# Remodelling a Nanobody Surface Against a DUF1257 Protein

The target is a DUF1257 domain-containing protein from *Microcystis aeruginosa*, and the binder is a nanobody.

Target sequence: MQNKRGGGGHFSVLRTKITDPEILVKSLQDLGIIVKREANVRGSNGQRVRVDIVAVLEGDYDLGWIRNTDGSFDLIVDILGVAKKHSQTELINSINAKYAVNKTLKEIKERGLN

Starting nanobody: QVQLQESGGGLVQAGGSLRLSCAASGYTSSIDAMGWYRQAPGKEREFVAAIDRRGNTDYADSVKGRFTISRDNAKNTVYLQMNSLKPEDTAVYYCAAIVNTIVLPIYWGQGTQVTVSS

Co-folded model of the target and the binder:
Amino acid sequence: MQNKRGGGGHFSVLRTKITDPEILVKSLQDLGIIVKREANVRGSNGQRVRVDIVAVLEGDYDLGWIRNTDGSFDLIVDILGVAKKHSQTELINSINAKYAVNKTLKEIKERGLN
Amino acid sequence: QVQLQESGGGLVQAGGSLRLSCAASGYTSSIDAMGWYRQAPGKEREFVAAIDRRGNTDYADSVKGRFTISRDNAKNTVYLQMNSLKPEDTAVYYCAAIVNTIVLPIYWGQGTQVTVSS
């Protein structure tokens, strides 16, 4: 069995504007993505990183989010995996868009209860 | 914004070698990975090779052992050394850069033609 080149885990850390983990989980579920909490993100060549929220994807790579001290989340992703499959970039865009919509809807609901 | 300029394409006989270059300019400090892709007539664009910020590499199975991607950190330039070229390697080769933002945008070069004659 031959491993693809990758040399070990190659996780990139990307800042996001995500601050509400429940909205993130809902957004992933709305997109039909299996979610795990406080679990490992899979990366190239069997590398693992512990994160707060995992989007379980088909294939060898997951997406992960880890909370910073300022309350925002960083996205954890294998950048060589993204290079091999452009569709991960489109998926990340869809997740961010769904999050923004769900956050706006929640804010409208909370303000409109007055 | 990132701009990419490929060079080094051309006509080469089967078994020969060619070296492609891709120079990045603009907001290059945000580039997390650069790679090469190719598109033959009538086919979809396919992944060839990529190199990340730390120097780790990955290759398509069809080129592994024949092609080597490398990077010159000082010049924001990546190279694709293509050895043992086959007619099946004939394609337009595109450089791409994946930028570290929340959407991971991919910037593309205009492409350089590689033609391998039998």
């Amino acid at each position: 069995m031959q491993n693809k080149r990758g040399g070990g885990g190659h996780f990139s850390v990307l800042r996001t504007k995500i601050t509400d983990p429940e909205i993130l989980v809902k957004s992933l579920q709305d997109l039909g993505i299996i979610v795990k909490r406080e679990a490992n993100v899979r990366g190239s060549n069997g590398q693992r990183v512990r994160v707060d929220i995992v989007a379980v994807l088909e294939g060898d790579y997951d997406l992960g989010w880890i909370r910073n001290t300022d309350g925002s989340f960083d996205l954890i992703v294998d950048i060589l995996g993204v290079a091999k499959k452009h569709s991960q970039t489109e998926l990340i865009n869809s997740i961010n868009a769904k999050y923004a919509v769900n956050k706006t809807l929640k804010e409208i609901k909370e303000r409109g209860l007055n | 914004q990132v701009q990419l300029q490929e060079s080094g394409g051309g006509l080469v006989q089967a078994g020969g070698s060619l070296r492609l270059s891709c120079a990045a300019s603009g907001y290059t400090s945000s580039i997390d990975a650069m790679g090469w892709y190719r598109q033959a007539p009538g086919k979809e664009r396919e992944f060839v090779a990529a190199i990340d910020r730390r120097g780790n590499t990955d290759y398509a199975d069809s080129v592994k052992g024949r092609f080597t991607i490398s990077r010159d950190n000082a010049k924001n330039t990546v190279y694709l050394q293509m050895n043992s070229l086959k007619p099946e390697d004939t394609a337009v080769y595109y450089c791409a850069a994946i930028v570290n933002t929340i959407v991971l945008p991919i910037y593309w070069g205009q492409g350089t033609q590689v033609t391998v004659s039998s």

Every structure and every binding effect described here is computed; none has been measured.

## 1. D32V with D58Y

The starting design is the first reference. This mutant changes two of its acidic residues. D32, in CDR1, hydrogen-bonds to the target's S12 and rests against I79; D58, in CDR2, forms a salt bridge with the target's K84. The double mutant is predicted to bind far more weakly, so the reference stands. The model places neither V32 nor Y58 reliably, leaving no new contacts to read. Perhaps the bulky ring of Y58 fits poorly beside K84, but the pair cannot be separated.

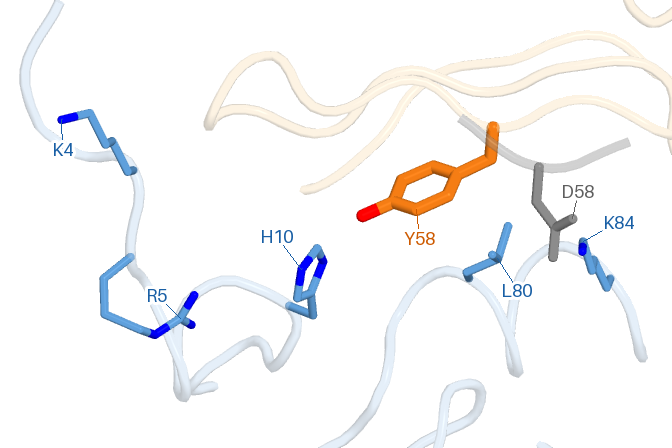
Close-up of D58Y, with the old side chain in gray, the new one in orange and target residues including H10, L80 and K84 in blue. In every panel, a dashed line is a polar contact in that particular model; the text counts only contacts that most of the models share.

## 2. I51L

I51 sits in CDR2, where it only grazes the target's L80. Replacing it with leucine leaves predicted binding about the same, and the reference is kept. L51 makes the same light contact, while N100, in the binder's CDR3, now reaches the target's L14. The likely reason for so little change is that the two side chains are alike in size and greasiness.

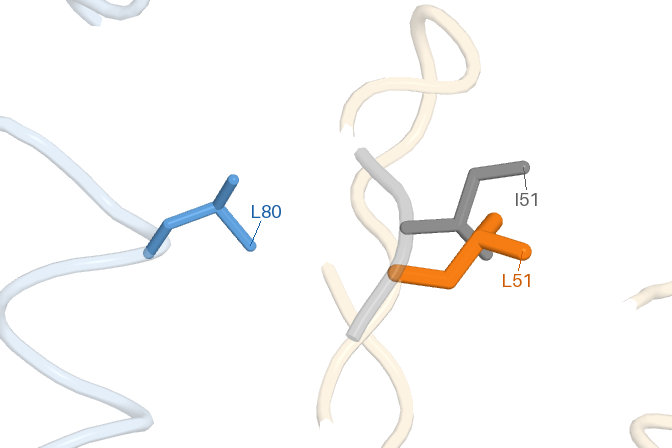
Close-up of I51L beside the target's L80.

## 3. D32A with T101S

Here D32 is exchanged for alanine, giving up a side chain that bonds to the target's S12 and lies on I79. In CDR3, T101, which lightly touches the target's L14, becomes serine. Predicted affinity hardly moves, and the reference does not change. A32 still lies on I79, and S101 keeps its faint contact with L14. N100 gains contact with L14, but R54 of the binder loses its hydrogen bond to the backbone of the target's F11. The retained contact with I79 may be what offsets the lost polar ones.

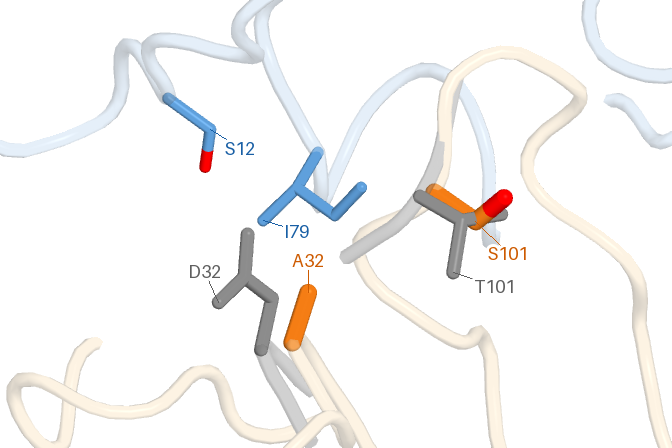
Close-up of D32A and T101S, with the target's S12 and I79.

## 4. D32Y with R54Q

This mutant puts tyrosine at D32, again replacing the contacts with S12 and I79, and glutamine at R54. In CDR2, the R54 side chain hydrogen-bonds to the backbone of the target's F11. Together the swaps are predicted to bind more weakly, and the reference remains in place. Neither new residue has a trustworthy position in the model. Q54 is shorter than arginine and may reach the target less well, though the bulk of Y32 could matter too.

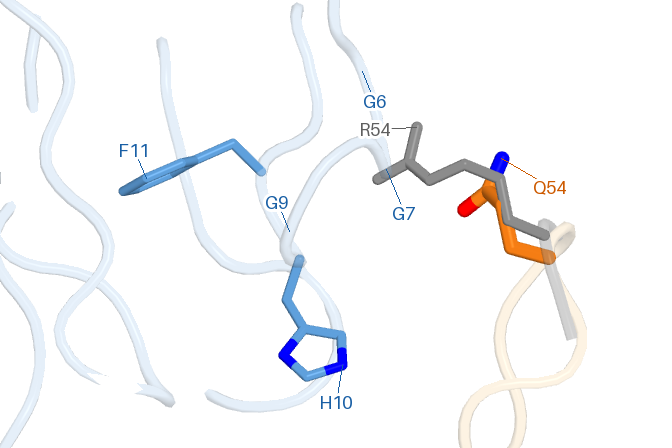
Close-up of R54Q near the target's G9, H10 and F11.

## 5. N100F

N100, in CDR3, only skims V13 and L14 of the target. The swap to phenylalanine is predicted to bind more tightly, and this mutant becomes the reference. F100 now lies against the target's S12, V13, L14, L75, V77 and I79. In exchange, D32 loses its contacts with S12 and I79, and V103 loses its contact with N93. A large, greasy ring probably suits this mostly hydrophobic patch better than a small polar amide does.

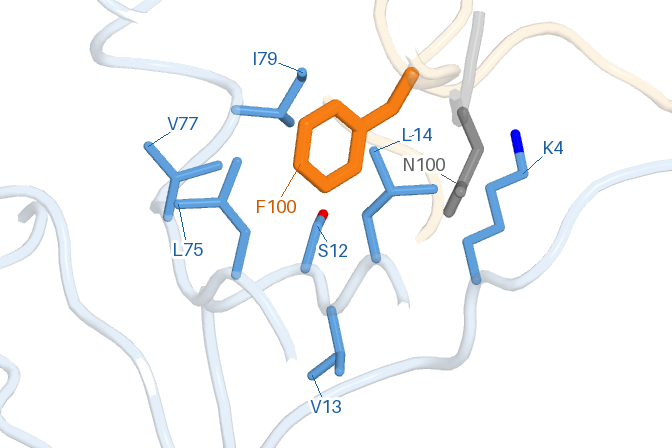
Close-up of N100F among target residues including V13, L14, L75, V77 and I79.

## 6. V103Q

V103, also in CDR3, now makes only marginal contact with the target's N93. Changing it to glutamine is predicted to make no real difference, so the reference carries on. Q103 touches N93 just as lightly. With so little contact before or after, there is probably not much here for the swap to alter.

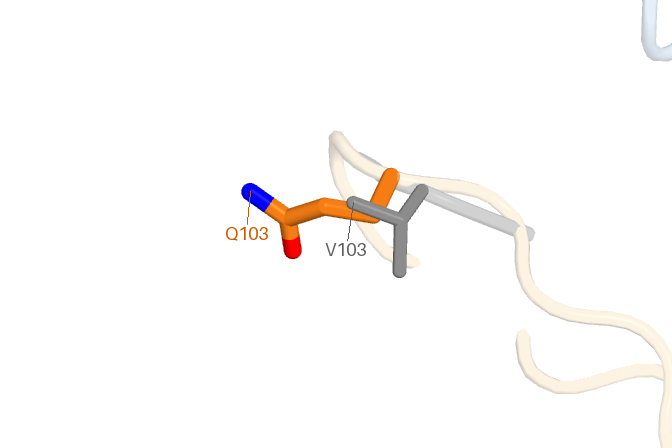
Close-up of V103Q, where no target residue is close enough to be drawn.

## 7. I51L with D58R

I51L returns, this time with D58R. I51 still merely brushes the target's L80, whereas D58 now hydrogen-bonds to Y61 as well as forming its salt bridge with K84. The double mutant is predicted to bind far more weakly, and the reference is retained. No dependable placement emerges for L51 or R58. Since I51L alone was neutral in an earlier reference, R58 is the likelier source of trouble: it would set a positive charge near the positive K84.

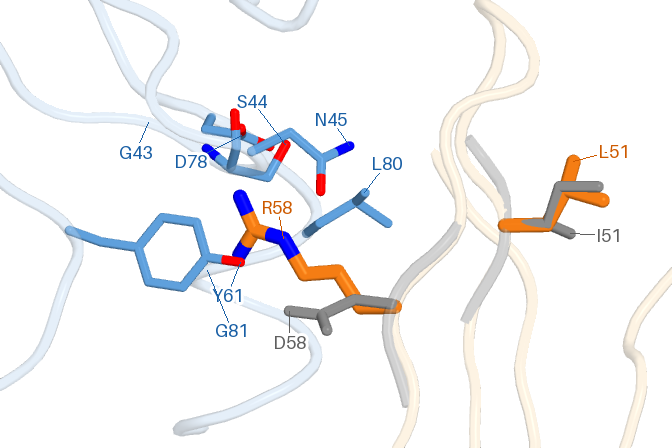
Close-up of D58R and I51L laid onto the earlier design's pose, with target residues including Y61 and L80.

## 8. D32L with D58L

Both acidic positions now receive leucine. In this reference D32 forms a salt bridge with the target's K4, while D58 pairs with K84 and bonds to Y61. The mutant is predicted to bind more tightly and becomes the new reference. L32 settles on L14 and I79, and L58 on L80 and K84. Elsewhere in the binder, F100 gains R15 but leaves S12, V13 and L75; V103 regains N93; and the backbone of L104 hydrogen-bonds to N93. Greasy side chains probably suit the hydrophobic L14, I79 and L80, although the two swaps share the credit.

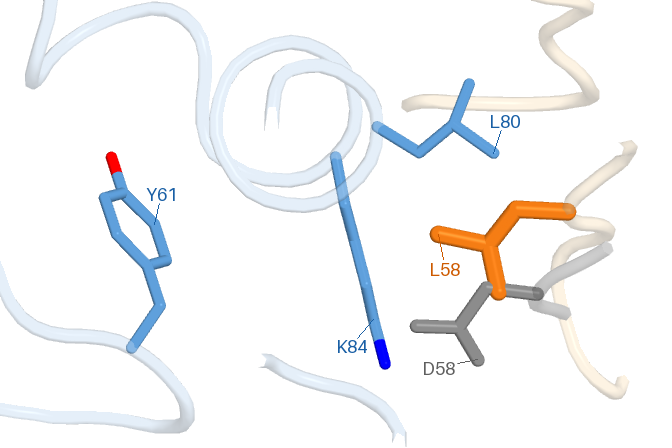
Close-up of D58L with the target's Y61, L80 and K84.

## 9. S29F with V103Q

S29, in CDR1, has no steady contact with the target, while V103 rests on N93. Swapping them for phenylalanine and glutamine gives a mutant predicted to bind far more weakly, and the reference holds. F29 also finds no steady partner, Q103 only grazes N93, and the whole binding pose shifts. These contacts do not explain so large a drop. V103Q alone was neutral in an earlier reference, which casts some suspicion on F29 without proving it.

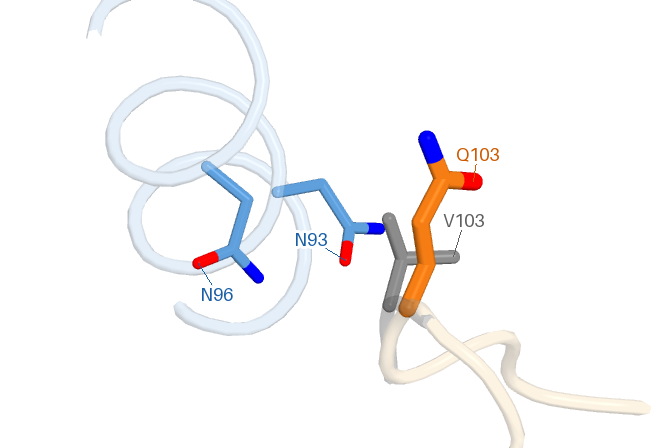
Close-up of V103Q in the mutant that also carries S29F, with the target's N93 and N96.

## 10. A33V with V103Q

A33, in CDR1, lies against the target's I79, and V103 against N93. With valine and glutamine in their places, the mutant is predicted to bind more weakly; the reference is unchanged. V33 touches A83 as well as I79, and Q103 adds a backbone hydrogen bond to N93. Yet I98 of the binder loses I79, and L104 loses its own backbone bond to N93. The larger V33 may crowd I98, though the pairing leaves this open.

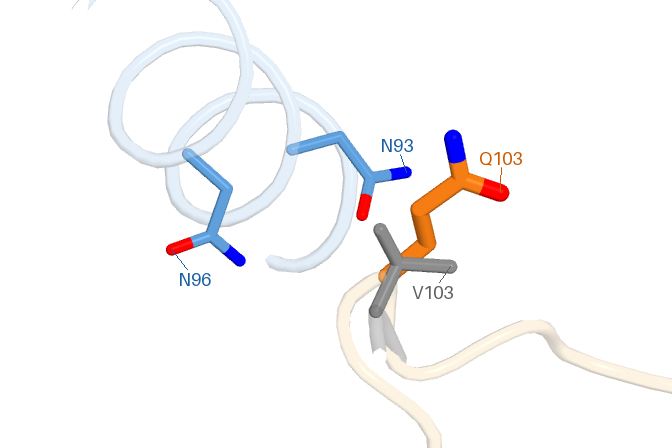
Close-up of V103Q in the mutant that also carries A33V, with the target's N93 and N96.

## 11. N56Y with L58F

Two CDR2 residues become aromatic. N56 rests on the target's H10, and L58 covers L80 and K84. This mutant is predicted to bind far more weakly, so the reference stays. The model cannot settle either ring. One or both may simply be too bulky for the space that the smaller side chains occupy.

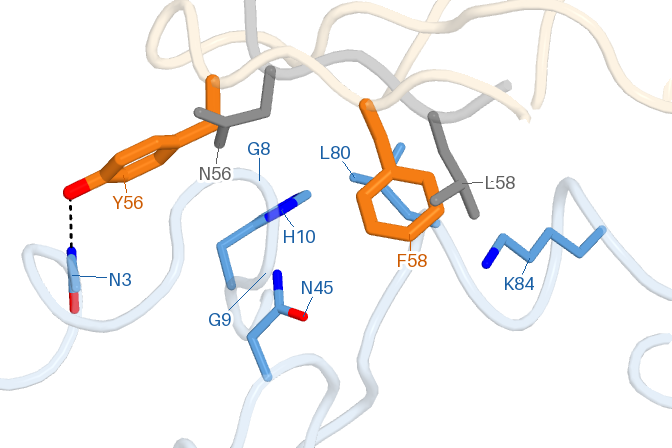
Close-up of L58F and N56Y, with target residues including H10, L80 and K84.

## 12. L58Y with I106Q

L58 changes again, to tyrosine, while I106 in CDR3 becomes glutamine. L58 lies on the target's L80 and K84, and I106 on H86 and T89. Predicted binding becomes far weaker, and the reference is kept. Both new side chains lack a reliable position. Trading two compact, greasy residues for a bulky ring and a polar amide probably costs packing, but the shares are unknown.

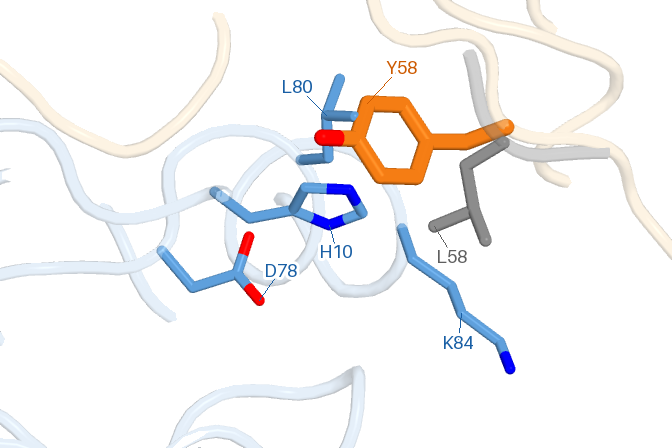
Close-up of L58Y laid onto the earlier design's pose, with the target's H10, D78, L80 and K84.

## 13. V103Q with P105L

V103Q now comes with P105L, also in CDR3. V103 rests on the target's N93; P105 has no steady contact. The pair is predicted to bind more tightly, and this mutant takes over as the reference. Q103 still lies on N93, and L105 touches nothing steadily. The N56 side chain gains a hydrogen bond to the backbone of the target's G9, while I102 loses a backbone bond to N96. The new bond from N56 may help, but the contacts only partly account for the gain, and neither swap can claim it.

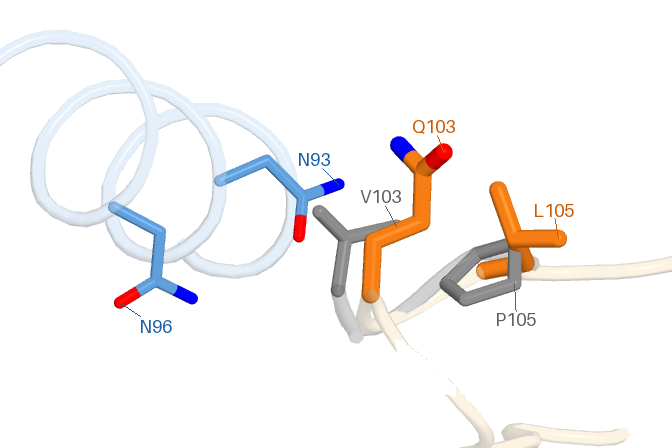
Close-up of V103Q and P105L, with the target's N93 and N96.

## 14. A33S

A33 still lies against the target's I79. Serine in its place is predicted to bind about equally well, and the reference does not move. S33 keeps the contact with I79, although Q103 loses its hold on N93. Serine is nearly as small as alanine, which probably explains why it is tolerated.

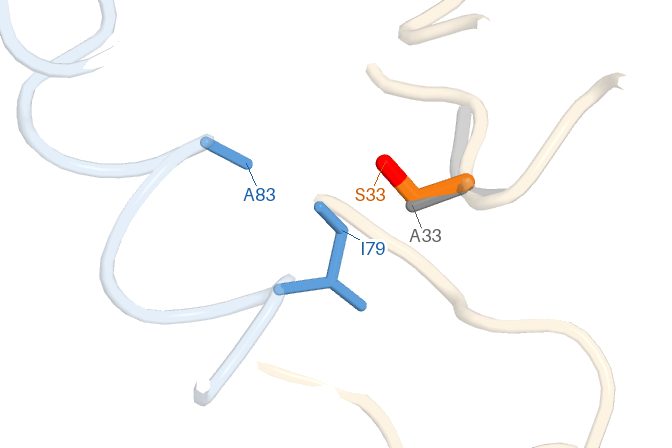
Close-up of A33S, with the target's I79 and A83.

## 15. A50L with R54N

A50, in CDR2, barely meets the target's L80 and A83. R54 does more: it lies on G8, and its side chain hydrogen-bonds to the backbones of G9 and F11. Replacing them with leucine and asparagine is predicted to weaken binding greatly, leaving the reference as it was. Neither new side chain is placed with confidence. N54 is probably too short to replace arginine's reach, but the larger L50 may also contribute.

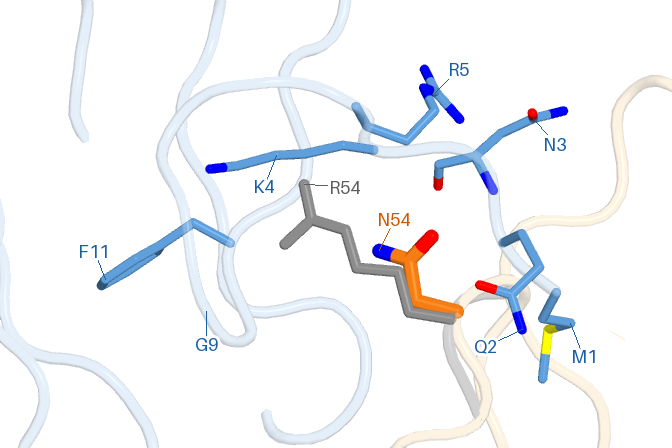
Close-up of R54N laid onto the earlier design's pose, with target residues including K4, G9 and F11.

## 16. L58I with I106R

L58 lies on the target's L80 and K84, I106 on H86 and T89. Isoleucine and arginine replace them, and the mutant is predicted to bind more weakly than the reference, which therefore stands. I58 keeps L80 but loses K84. The R106 side chain hydrogen-bonds to the backbones of V82 and A83 and still touches H86, but not T89. Meanwhile the binder's Y37 and W108 both lose H86, and N56 loses its bond to G9. The long, charged R106 may disturb the packing around H86 by more than its new bonds repay.

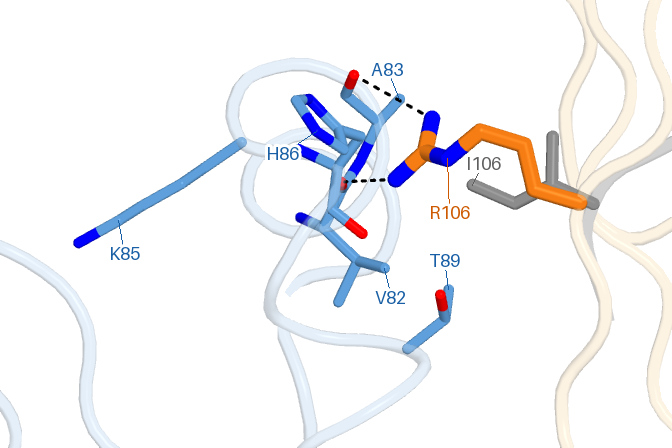
Close-up of I106R, with target residues including V82, A83, H86 and T89.

## The final design

The best design is the mutant from section 13. It carries D32L, D58L, N100F, V103Q and P105L, and is predicted to bind far more tightly than the starting nanobody. The model is moderately confident of its interface.

Final nanobody: QVQLQESGGGLVQAGGSLRLSCAASGYTSSILAMGWYRQAPGKEREFVAAIDRRGNTLYADSVKGRFTISRDNAKNTVYLQMNSLKPEDTAVYYCAAIVFTIQLLIYWGQGTQVTVSS

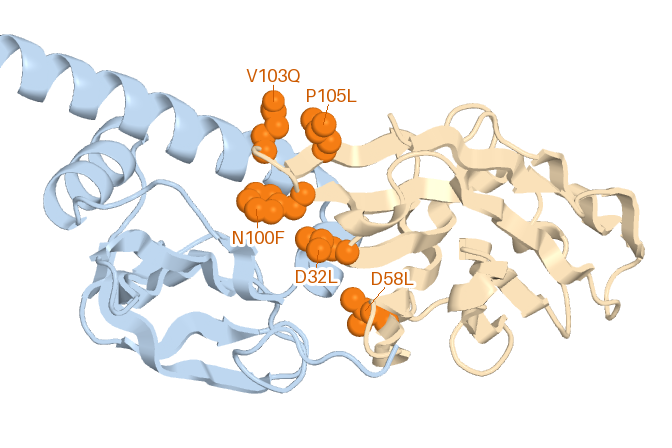
The whole final complex, with the target in pale blue, the binder in pale orange and the side chains that differ from the start as orange spheres.

## What this target wants from a binder

The predictions favor a greasy surface facing the target's L14, I79 and L80, framed by a few polar contacts. Position 100 offers the clearest lesson: phenylalanine, tested alone, is predicted to improve on asparagine. Leucine at 32 and 58 is favored as a pair, so the benefit of each is unknown. Position 58 looks demanding: arginine, tyrosine and phenylalanine appear there only in mutants predicted to bind far more weakly, and isoleucine in one predicted to bind more weakly, always beside another swap.

Position 33 should stay small. Serine is predicted to match alanine, while valine appears in a mutant with weaker predicted binding. R54 is worth keeping for its reach to the backbones of G9 and F11, since both shorter replacements coincide with predicted losses, though each had a partner. I106 is best left greasy against H86 and T89; glutamine and arginine both accompany weaker predicted binding, though never alone.

Position 103 is more forgiving. Glutamine is predicted to be neutral alone in one reference, and its results in company vary with its partners. Position 51 accepts leucine in place of isoleucine. What the predictions warn against, with the doubt that paired swaps leave, is bulky rings or positive charge at 58, extra bulk at 33, and polar or charged replacements at 106.